The target is a cupredoxin domain-containing protein from an unclassified Piscinibacter, and the sequence used here may be just one domain of it. The binding site is made almost entirely of loops and mixes nonpolar side chains with polar and charged ones.

Target sequence: METRTMMTTARHWVAALMALHTLPAQAGDHVVPQKGNAFAVKRLEIRVGDTVRFLNLDPVPHNAFSLSPGNPFDTKILTKGESRDISFDNPGIVDIECAIHPGMQMSIEVRR

The binder is a 112-residue nanobody, starting from this sequence: EVQLVESGGGLVQAGGSLRLSCVASGITIRDHYMAWYRQPPGNERDWVATIYGTLTLYADSVKGRFTVSRDNAKNTLYLQMNSLEPEDTATYYCWDAQSKIWGQGTLVTVSS

Predicted structure:
């Protein structure tokens, strides 16, 4: 009777799921999901040269854009499951919004 | 100074049509995320439609009945509203995501 193997496999599977949930992106990479007409992260601290991936998990379209002088950008429209990587090359506070949904906003602090 | 001025609201019978206009000054709407919102009496402002370039997006409640468009030469945003229902009764607002300016609104009343 070899029930031990099934339990061992289940434990490894659960540990892998938790590790995936808590693992950071590789050095310099960050992921910000968009869900519930909100950025899932309201405030994020990164380093100069880091990349942030904006990922739309909603069925409705979003973008992420910044008019902040040191780091202006616009992902353009992201439909469900689409993402865009943005690099942050200048230190400072970056205010980021969705152009479709007023009040959908976050900030990124870019440190040296 | 950025200014958005809506017009074309009024009283209309259920099943009828109206076309709203939003004349912009102080910006060139060609490159902006422009939107229509509506505020039913006693309720919050609800998103209706967004236009950016050739892209148009609609709330589910208005799909197939409303059409957002623009005339870049006149710097004017439009909302064509067909098959109007009493639930469409609201003050309709034009919004520019980049300047964060709202128009003052135009009232639409749909009677039975």

Numbering runs sequentially along each chain and follows no antibody scheme. Every structure and every change in binding is a computational prediction, unconfirmed by measurement.

At the outset, all three of the binder's variable loops meet the target: CDR1 through Tyr33, CDR2 through Tyr52, Leu55 and Leu57, and CDR3 through Trp95, Ala97 and Lys100. Its framework adds Tyr37, Trp47 and Trp102. Each round mutates the best binder so far, called the baseline, and is judged against it.

## Round 1: Tyr33Lys

The binder's Tyr33 hydrogen-bonds to target Asn63 and Asp74 and rests against Asp74, Ile77 and Ala99. Against the target, the Tyr33Lys variant is predicted to perform worse than the baseline.

No reliable bound structure emerges. Lysine could in principle pair with the target's aspartate, but that apparently does not make up for the lost tyrosine.

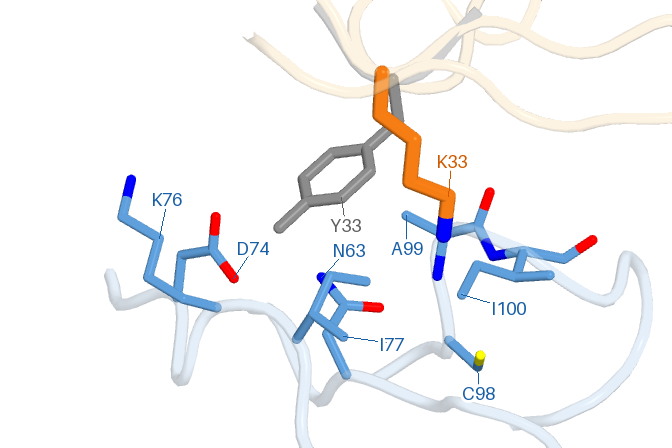
Tyr33Lys overlaid on the earlier pose near target Asn63, Asp74 and Ala99, with the old side chain gray, the new one orange and target residues blue. Each close-up shows one of several predicted models, with close polar atoms joined by dashes; only those that persist from model to model count as bonds in the text.

## Round 2: Tyr33Phe + Thr50Ser

This pair removes the hydroxyl of Tyr33, a partner of target Asn63 and Asp74, and trims Thr50, which grazes target Ile100. With Tyr33Phe + Thr50Ser, predicted binding suffers.

Phe33 lies against target Phe65 and Ala99 without the hydrogen bonds. Binder Tyr52 trades its bond to target Lys76 for contact with Asn63, and binder Leu57 leaves target Pro61. The lost bonds are a plausible cause, though neither mutation is tested alone.

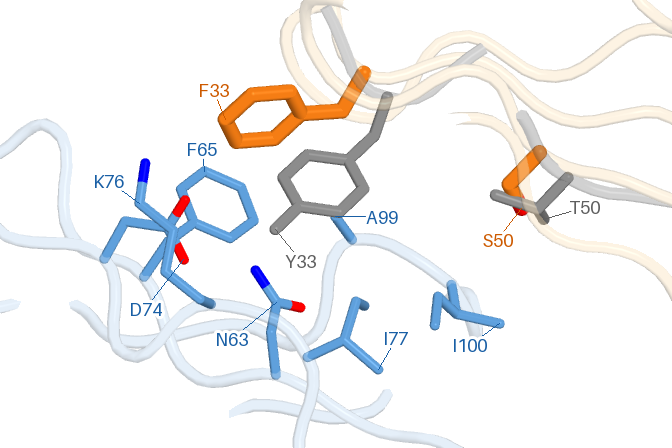
Tyr33Phe + Thr50Ser near target Asn63, Phe65, Asp74 and Ile100.

## Round 3: Tyr33Arg

The baseline still has Tyr33, bonded to target Asn63 and Asp74. The binder is modified through Tyr33Arg, and its predicted affinity falls sharply.

The variant cannot be placed with confidence. As with lysine, a flexible, positive side chain seems a poor substitute for the ring.

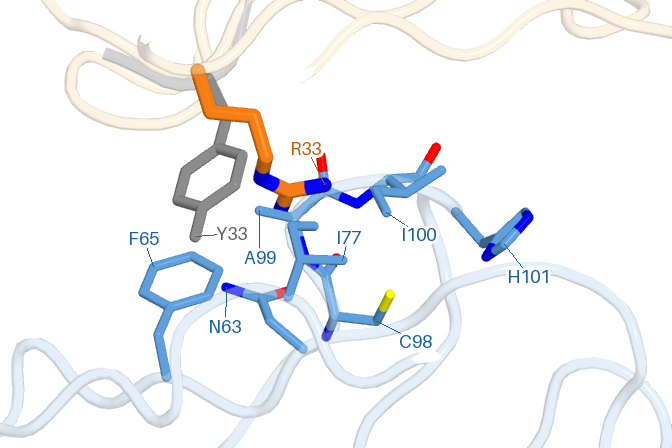
Tyr33Arg overlaid on the earlier pose near target Asn63, Phe65 and Ala99.

## Round 4: Leu55Met + Leu57Arg

In CDR2, Leu55 touches target Ile77, while Leu57 covers target Pro61 and Ile100. Carrying Leu55Met + Leu57Arg, the binder is expected to bind far worse than the baseline.

Its contacts are uncertain. Placing a charge against that nonpolar patch may be costly, but the methionine could also contribute.

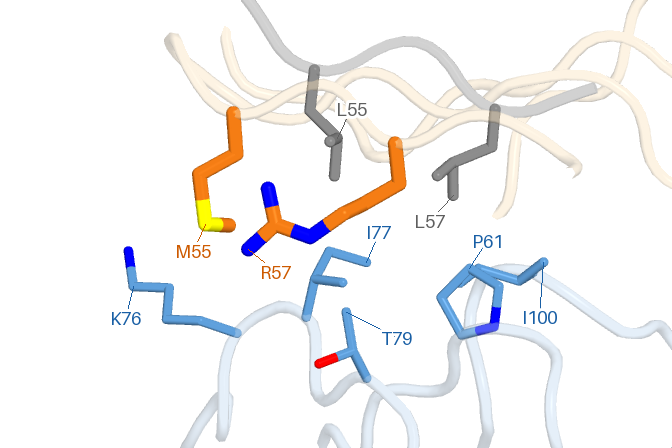
Leu55Met + Leu57Arg near target Pro61, Ile77 and Ile100.

## Round 5: Tyr33Glu

Here an acid replaces the ring that lies against target Asp74, Ile77 and Ala99. The prediction for Tyr33Glu is that binding is far down.

There is no dependable pose. Repulsion from target Asp74 is possible, but since both charges fare badly, losing the tyrosine is the simpler shared explanation. The starting design remains the baseline.

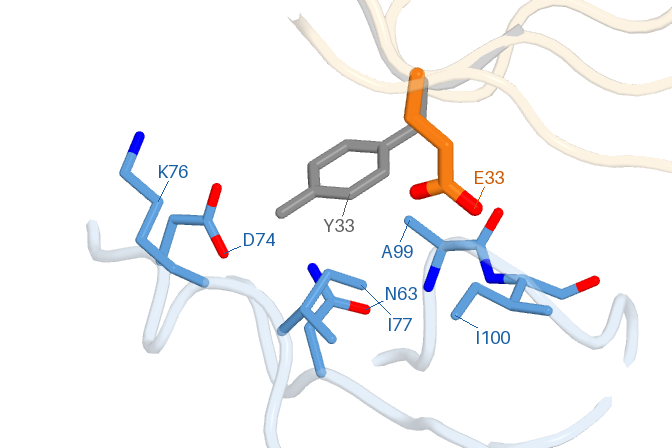
Tyr33Glu overlaid on the earlier pose near target Asn63, Asp74 and Lys76.

## Round 6: Arg30Ser + Gln98Tyr

Arg30 in CDR1 has no steady partner, and Gln98 in CDR3 only brushes target Leu67. The Arg30Ser + Gln98Tyr variant is predicted to perform far better than the baseline.

Tyr98 settles against target Phe65 and Leu67, Ser30 makes no lasting contact, and binder Tyr33 loses touch with target Ile77. Covering nonpolar surface with a new ring probably explains the gain, although the mutations are not separated. Both are carried forward.

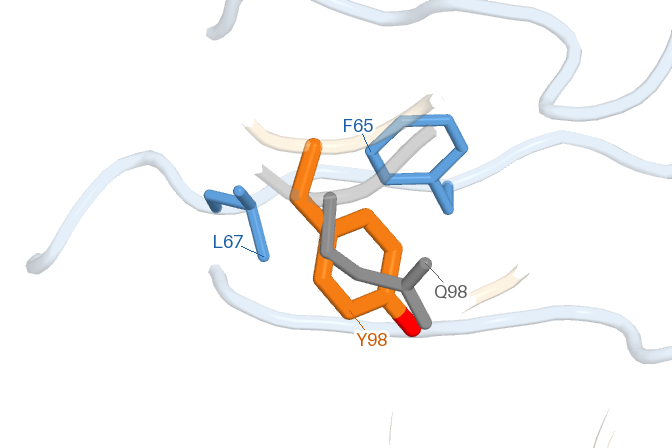
Gln98Tyr beside target Phe65 and Leu67.

## Round 7: Tyr33Trp + Leu55Ser

Binder Tyr33 now bonds to target Asp74 and leans on it and Ala99, while Leu55 touches target Ile77. With Tyr33Trp + Leu55Ser, modelled binding improves.

Trp33 keeps the hydrogen bond and spreads across target Asn63, Asp74, Ile77, Ala99 and Ile100. Ser55 has no steady contact, and binder Tyr52 gains packing against target Lys76. Tryptophan likely suits this mixed surface because it offers a broader ring while still donating a hydrogen bond. Both mutations join the baseline.

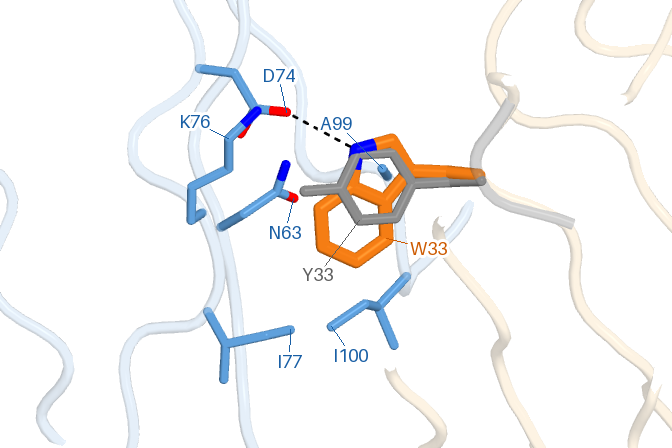
Tyr33Trp near target Asn63, Asp74, Ile77, Ala99 and Ile100.

## Round 8: Trp33Gln + Leu57Arg

Trp33 holds the broad patch just described, and Leu57 meets target Pro61, Ile77 and Ile100. When the binder takes on Trp33Gln + Leu57Arg, its computed affinity falls steeply.

No convincing complex is found. Either mutation could be responsible, since each echoes an earlier loss: no ring at position 33, and arginine at 57.

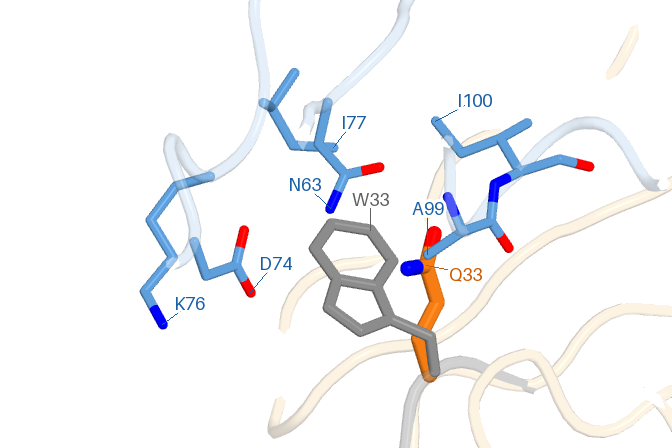
Trp33Gln overlaid on the earlier pose near target Asn63, Asp74 and Ile77.

## Round 9: Leu57Pro

The binder's Leu57 still sits on target Pro61, Ile77 and Ile100. Carrying Leu57Pro, the binder is predicted to bind better than the baseline.

Pro57 keeps target Pro61 and Ile77 but releases Ile100. Binder Thr50 now presses on that isoleucine, binder Trp47 reaches target Pro61, and binder Trp33 reaches target Lys76. A compact, rigid, nonpolar residue may let its neighbours seat more closely. Pro57 is kept.

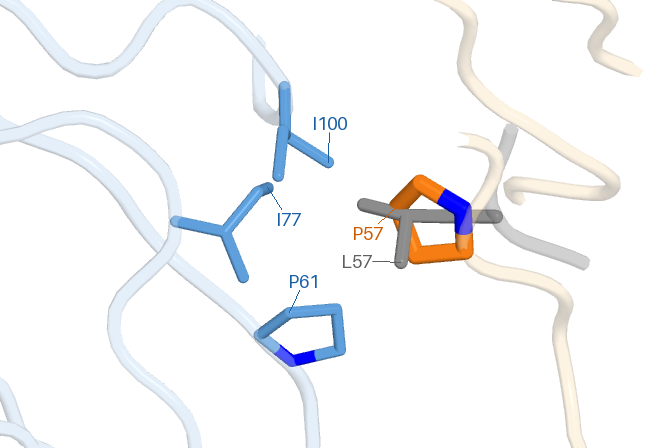
Leu57Pro beside target Pro61, Ile77 and Ile100.

## Round 10: Thr50Ile + Ser55Val

In CDR2, Thr50 rests on target Ile100 and Ser55 skims target Ile77. The computed call for Thr50Ile + Ser55Val is that binding is sharply down.

The bound arrangement is unresolved. Nonpolar side chains might seem natural partners for isoleucines, but the added bulk may crowd the interface.

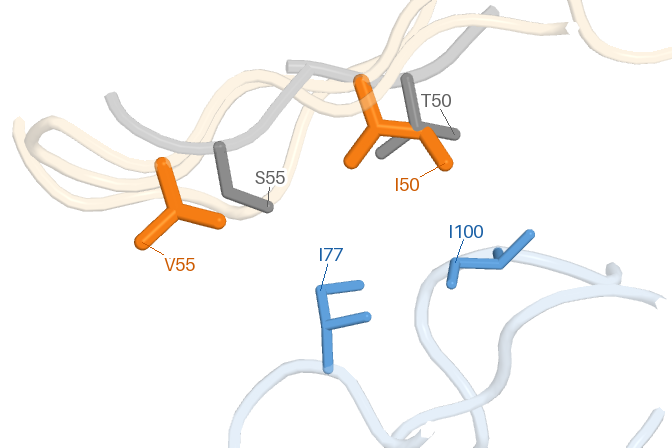
Thr50Ile + Ser55Val beside target Ile77 and Ile100.

## Round 11: Tyr52Leu

Tyr52 in CDR2 lies along target Lys76 and hydrogen-bonds to it. The Tyr52Leu variant is predicted to perform far worse than the baseline.

It has no trustworthy pose. Leucine lacks both the flat ring and the hydroxyl, so it presumably cannot hold the lysine in the same way.

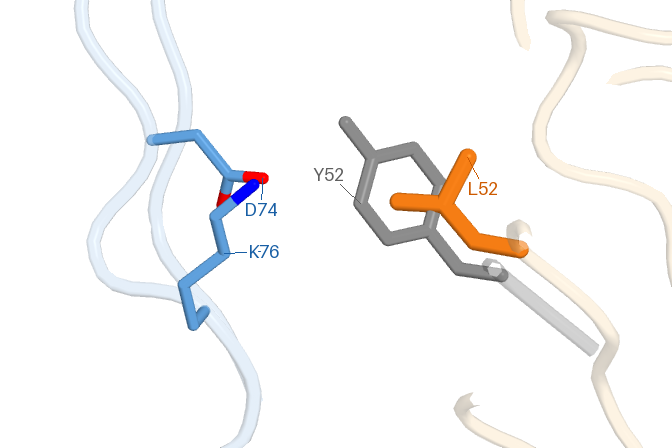
Tyr52Leu near target Asp74 and Lys76.

## Round 12: Tyr52Ile

The same tyrosine, partner to target Lys76, now becomes isoleucine. With Tyr52Ile, predicted binding suffers badly.

Again the contacts cannot be read. Together with leucine, this suggests that nonpolar character alone is not enough at position 52.

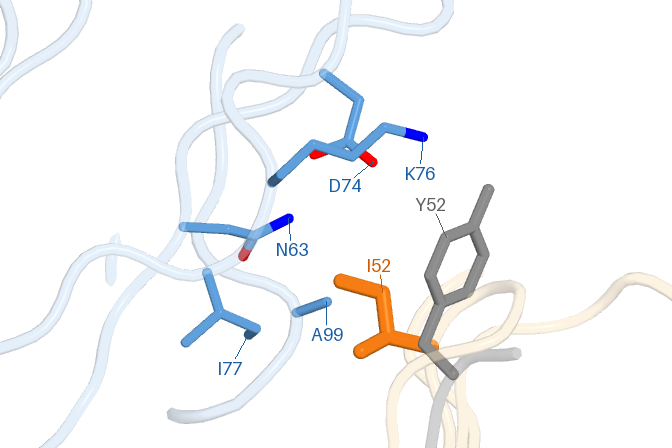
Tyr52Ile near target Asp74, Lys76 and Ile77.

## Round 13: Tyr98Ala

The binder's Tyr98 covers target Phe65 and Leu67. Tyr98Ala cuts it back to a methyl group, and predicted affinity falls a long way.

No clear pose remains. Because binder Ser30 is still present, this round isolates the tyrosine's importance and supports the reading of round 6.

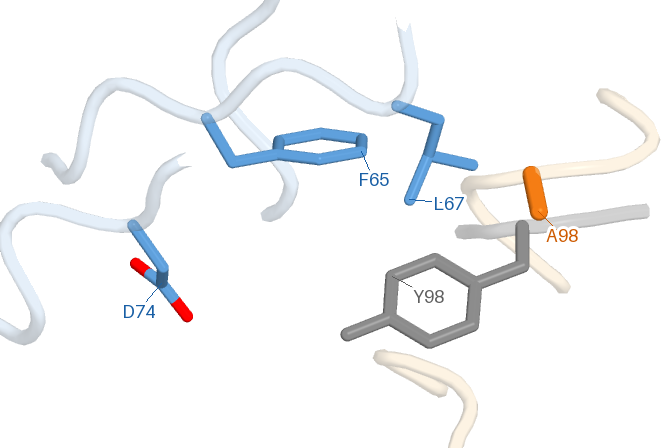
Tyr98Ala near target Phe65, Leu67 and Asp74.

## Round 14: Ser55Gly + Tyr98Leu

Ser55 hardly reaches target Ile77, whereas Tyr98 spans target Phe65 and Leu67. Carrying Ser55Gly + Tyr98Leu, the binder is expected to bind far worse than the baseline.

Leu98 retains only target Phe65, and Gly55 has no steady partner. Binder Trp33 gains target Phe65 but loses Asn63, Lys76 and its bond to Asp74. Binder Tyr52 picks up a bond to target Asp74 and contact with Ile77. Leucine may cover too little of the patch, and glycine may loosen CDR2.

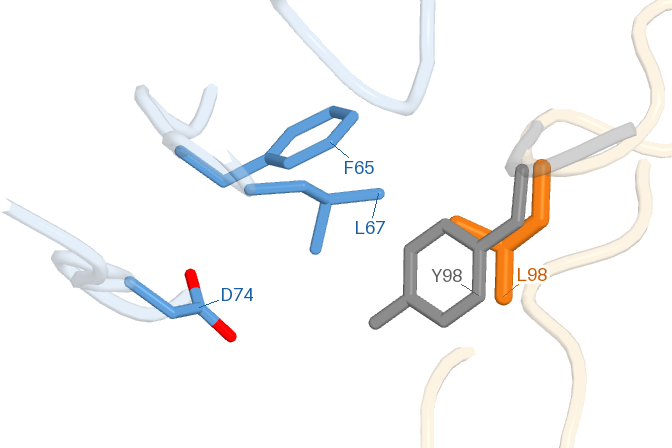
Tyr98Leu near target Phe65, Leu67 and Asp74.

## Round 15: Tyr52Thr + Tyr98Thr

Threonine replaces both the tyrosine on target Lys76 and the one on target Phe65 and Leu67. For Tyr52Thr + Tyr98Thr, the prediction is that binding is far down.

The variant finds no reliable placement. Threonine keeps a hydroxyl but probably lacks the reach and surface of either ring.

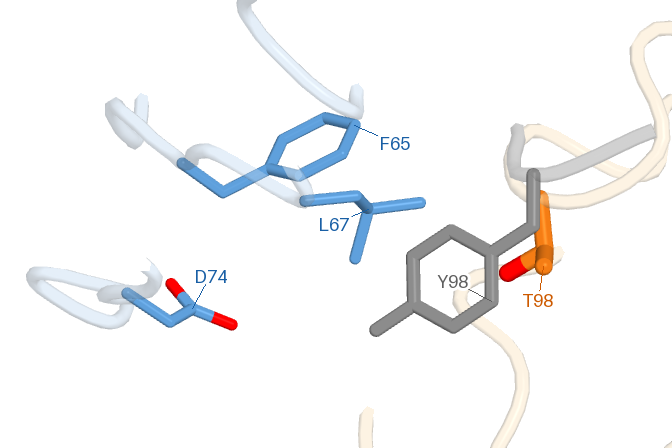
Tyr98Thr overlaid on the earlier pose near target Phe65 and Leu67.

## Round 16: Tyr98Phe + Lys100Ser

In CDR3, Tyr98 lies on target Phe65 and Leu67, and Lys100 forms a salt bridge with Glu97 on a target strand. The Tyr98Phe + Lys100Ser variant is predicted to perform far worse than the baseline.

Its pose is uncertain. Serine cannot form the salt bridge, a likely cost, but the missing tyrosine hydroxyl may matter too.

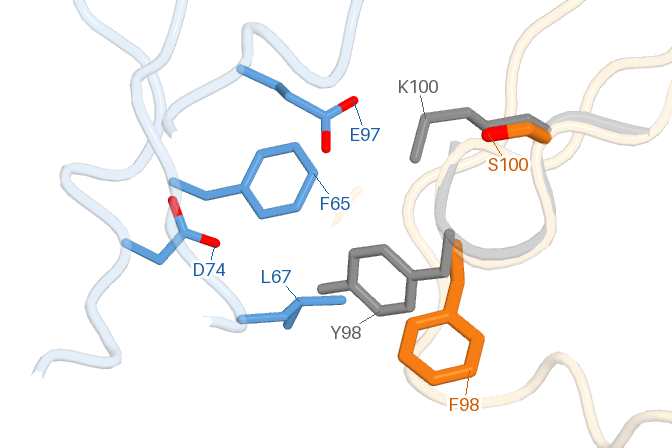
Tyr98Phe + Lys100Ser overlaid on the earlier pose near target Phe65, Leu67 and Glu97.

## Round 17: Tyr52Phe + Tyr98Trp

Other aromatics now replace Tyr52, bonded to target Lys76, and Tyr98, set against target Phe65 and Leu67. With Tyr52Phe + Tyr98Trp, computed binding suffers greatly.

Both rings keep their packing partners, but the hydrogen bond to target Lys76 disappears. That loss, the bulk of tryptophan, or both may explain the drop.

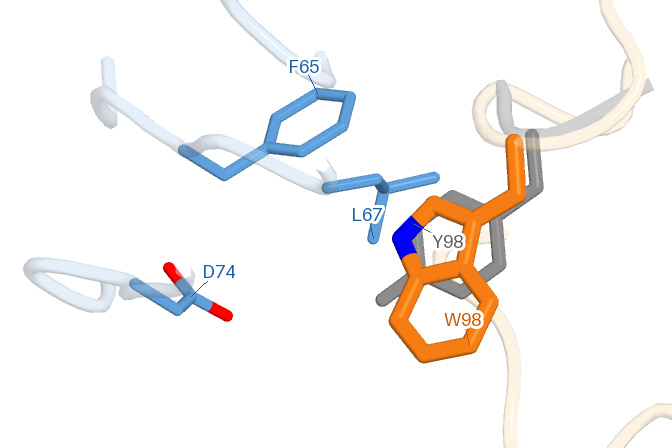
Tyr98Trp near target Phe65, Leu67 and Asp74.

## Round 18: Thr50Gln + Tyr98Phe

Thr50 contacts target Ile100, and Tyr98 contacts target Phe65 and Leu67. The binder is altered through Thr50Gln + Tyr98Phe, and its predicted affinity falls heavily.

No firm structure explains why. Glutamine may be too long for position 50. Phe98 has now appeared in two poor variants, but never alone, so the value of the hydroxyl is unproven.

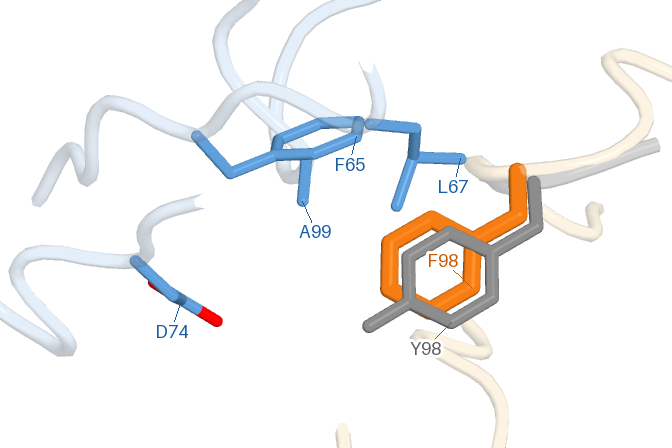
Tyr98Phe overlaid on the earlier pose near target Phe65, Leu67 and Ala99.

## Round 19: Thr50Asn + Ser55Asp

Thr50 sits against target Ile100, with Ser55 at the fringe of target Ile77. Carrying Thr50Asn + Ser55Asp, the binder is predicted to bind about as well as the baseline.

Asn50 keeps target Ile100 and hydrogen-bonds to the backbone of target Ala99, while Asp55 leans on target Ile77. Binder Trp33, however, loses packing against target Asn63, Asp74 and Lys76. Gains and losses appear to cancel, and the baseline is unchanged.

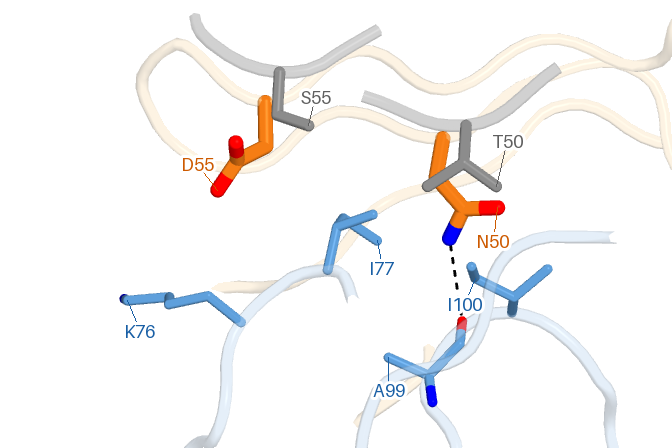
Thr50Asn + Ser55Asp near target Ile77, Ala99 and Ile100.

## The final design and what the target wants

The best design overall comes from round 9 and carries Arg30Ser + Tyr33Trp + Leu55Ser + Leu57Pro + Gln98Tyr. It is predicted to bind far better than the start, with a confidently modelled interface.

Final sequence: EVQLVESGGGLVQAGGSLRLSCVASGITISDHWMAWYRQPPGNERDWVATIYGTSTPYADSVKGRFTVSRDNAKNTLYLQMNSLEPEDTATYYCWDAYSKIWGQGTLVTVSS

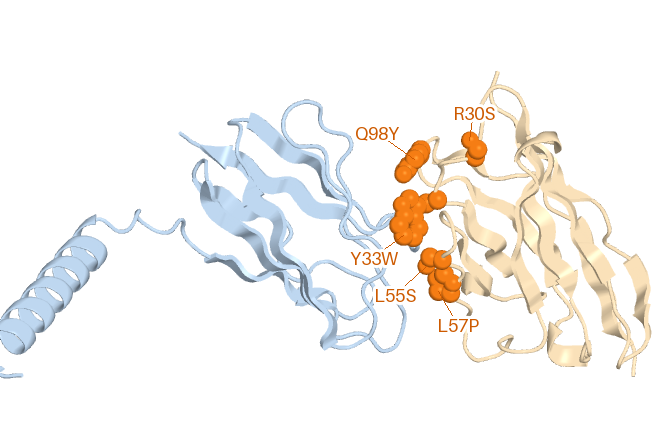
The whole final complex, with the target pale blue, the binder pale orange and side chains that differ from the start as orange spheres.

The predictions favor particular aromatics at three binder positions. Position 33 suits tryptophan, which covers the surface around target Ile77 and Ala99 while bonding to Asp74. Position 52 suits tyrosine, offering a ring and a hydroxyl to target Lys76. Position 98 also suits tyrosine, laid over target Phe65 and Leu67.

Between these, modest side chains are favored: proline at 57 against target Pro61 and Ile77, threonine at 50 against target Ile100, and serine at 55, with Asn50 + Asp55 a comparable pair. The model also retains the salt bridge from binder Lys100 to target Glu97. Binder Tyr37, Trp47, Trp95, Ala97 and Trp102 together enclose target Ala99, Ile100 and Pro102, though no round tests them.

The predictions argue against a charge at 33, an aliphatic residue at 52 and a small one at 98. Arginine at 57, isoleucine or glutamine at 50 and loss of Lys100 also look unfavorable, but only on the evidence of paired mutations. Even swapping one aromatic for another calls for care, since the favored residues combine broad packing with hydrogen bonds to target Asp74 and Lys76.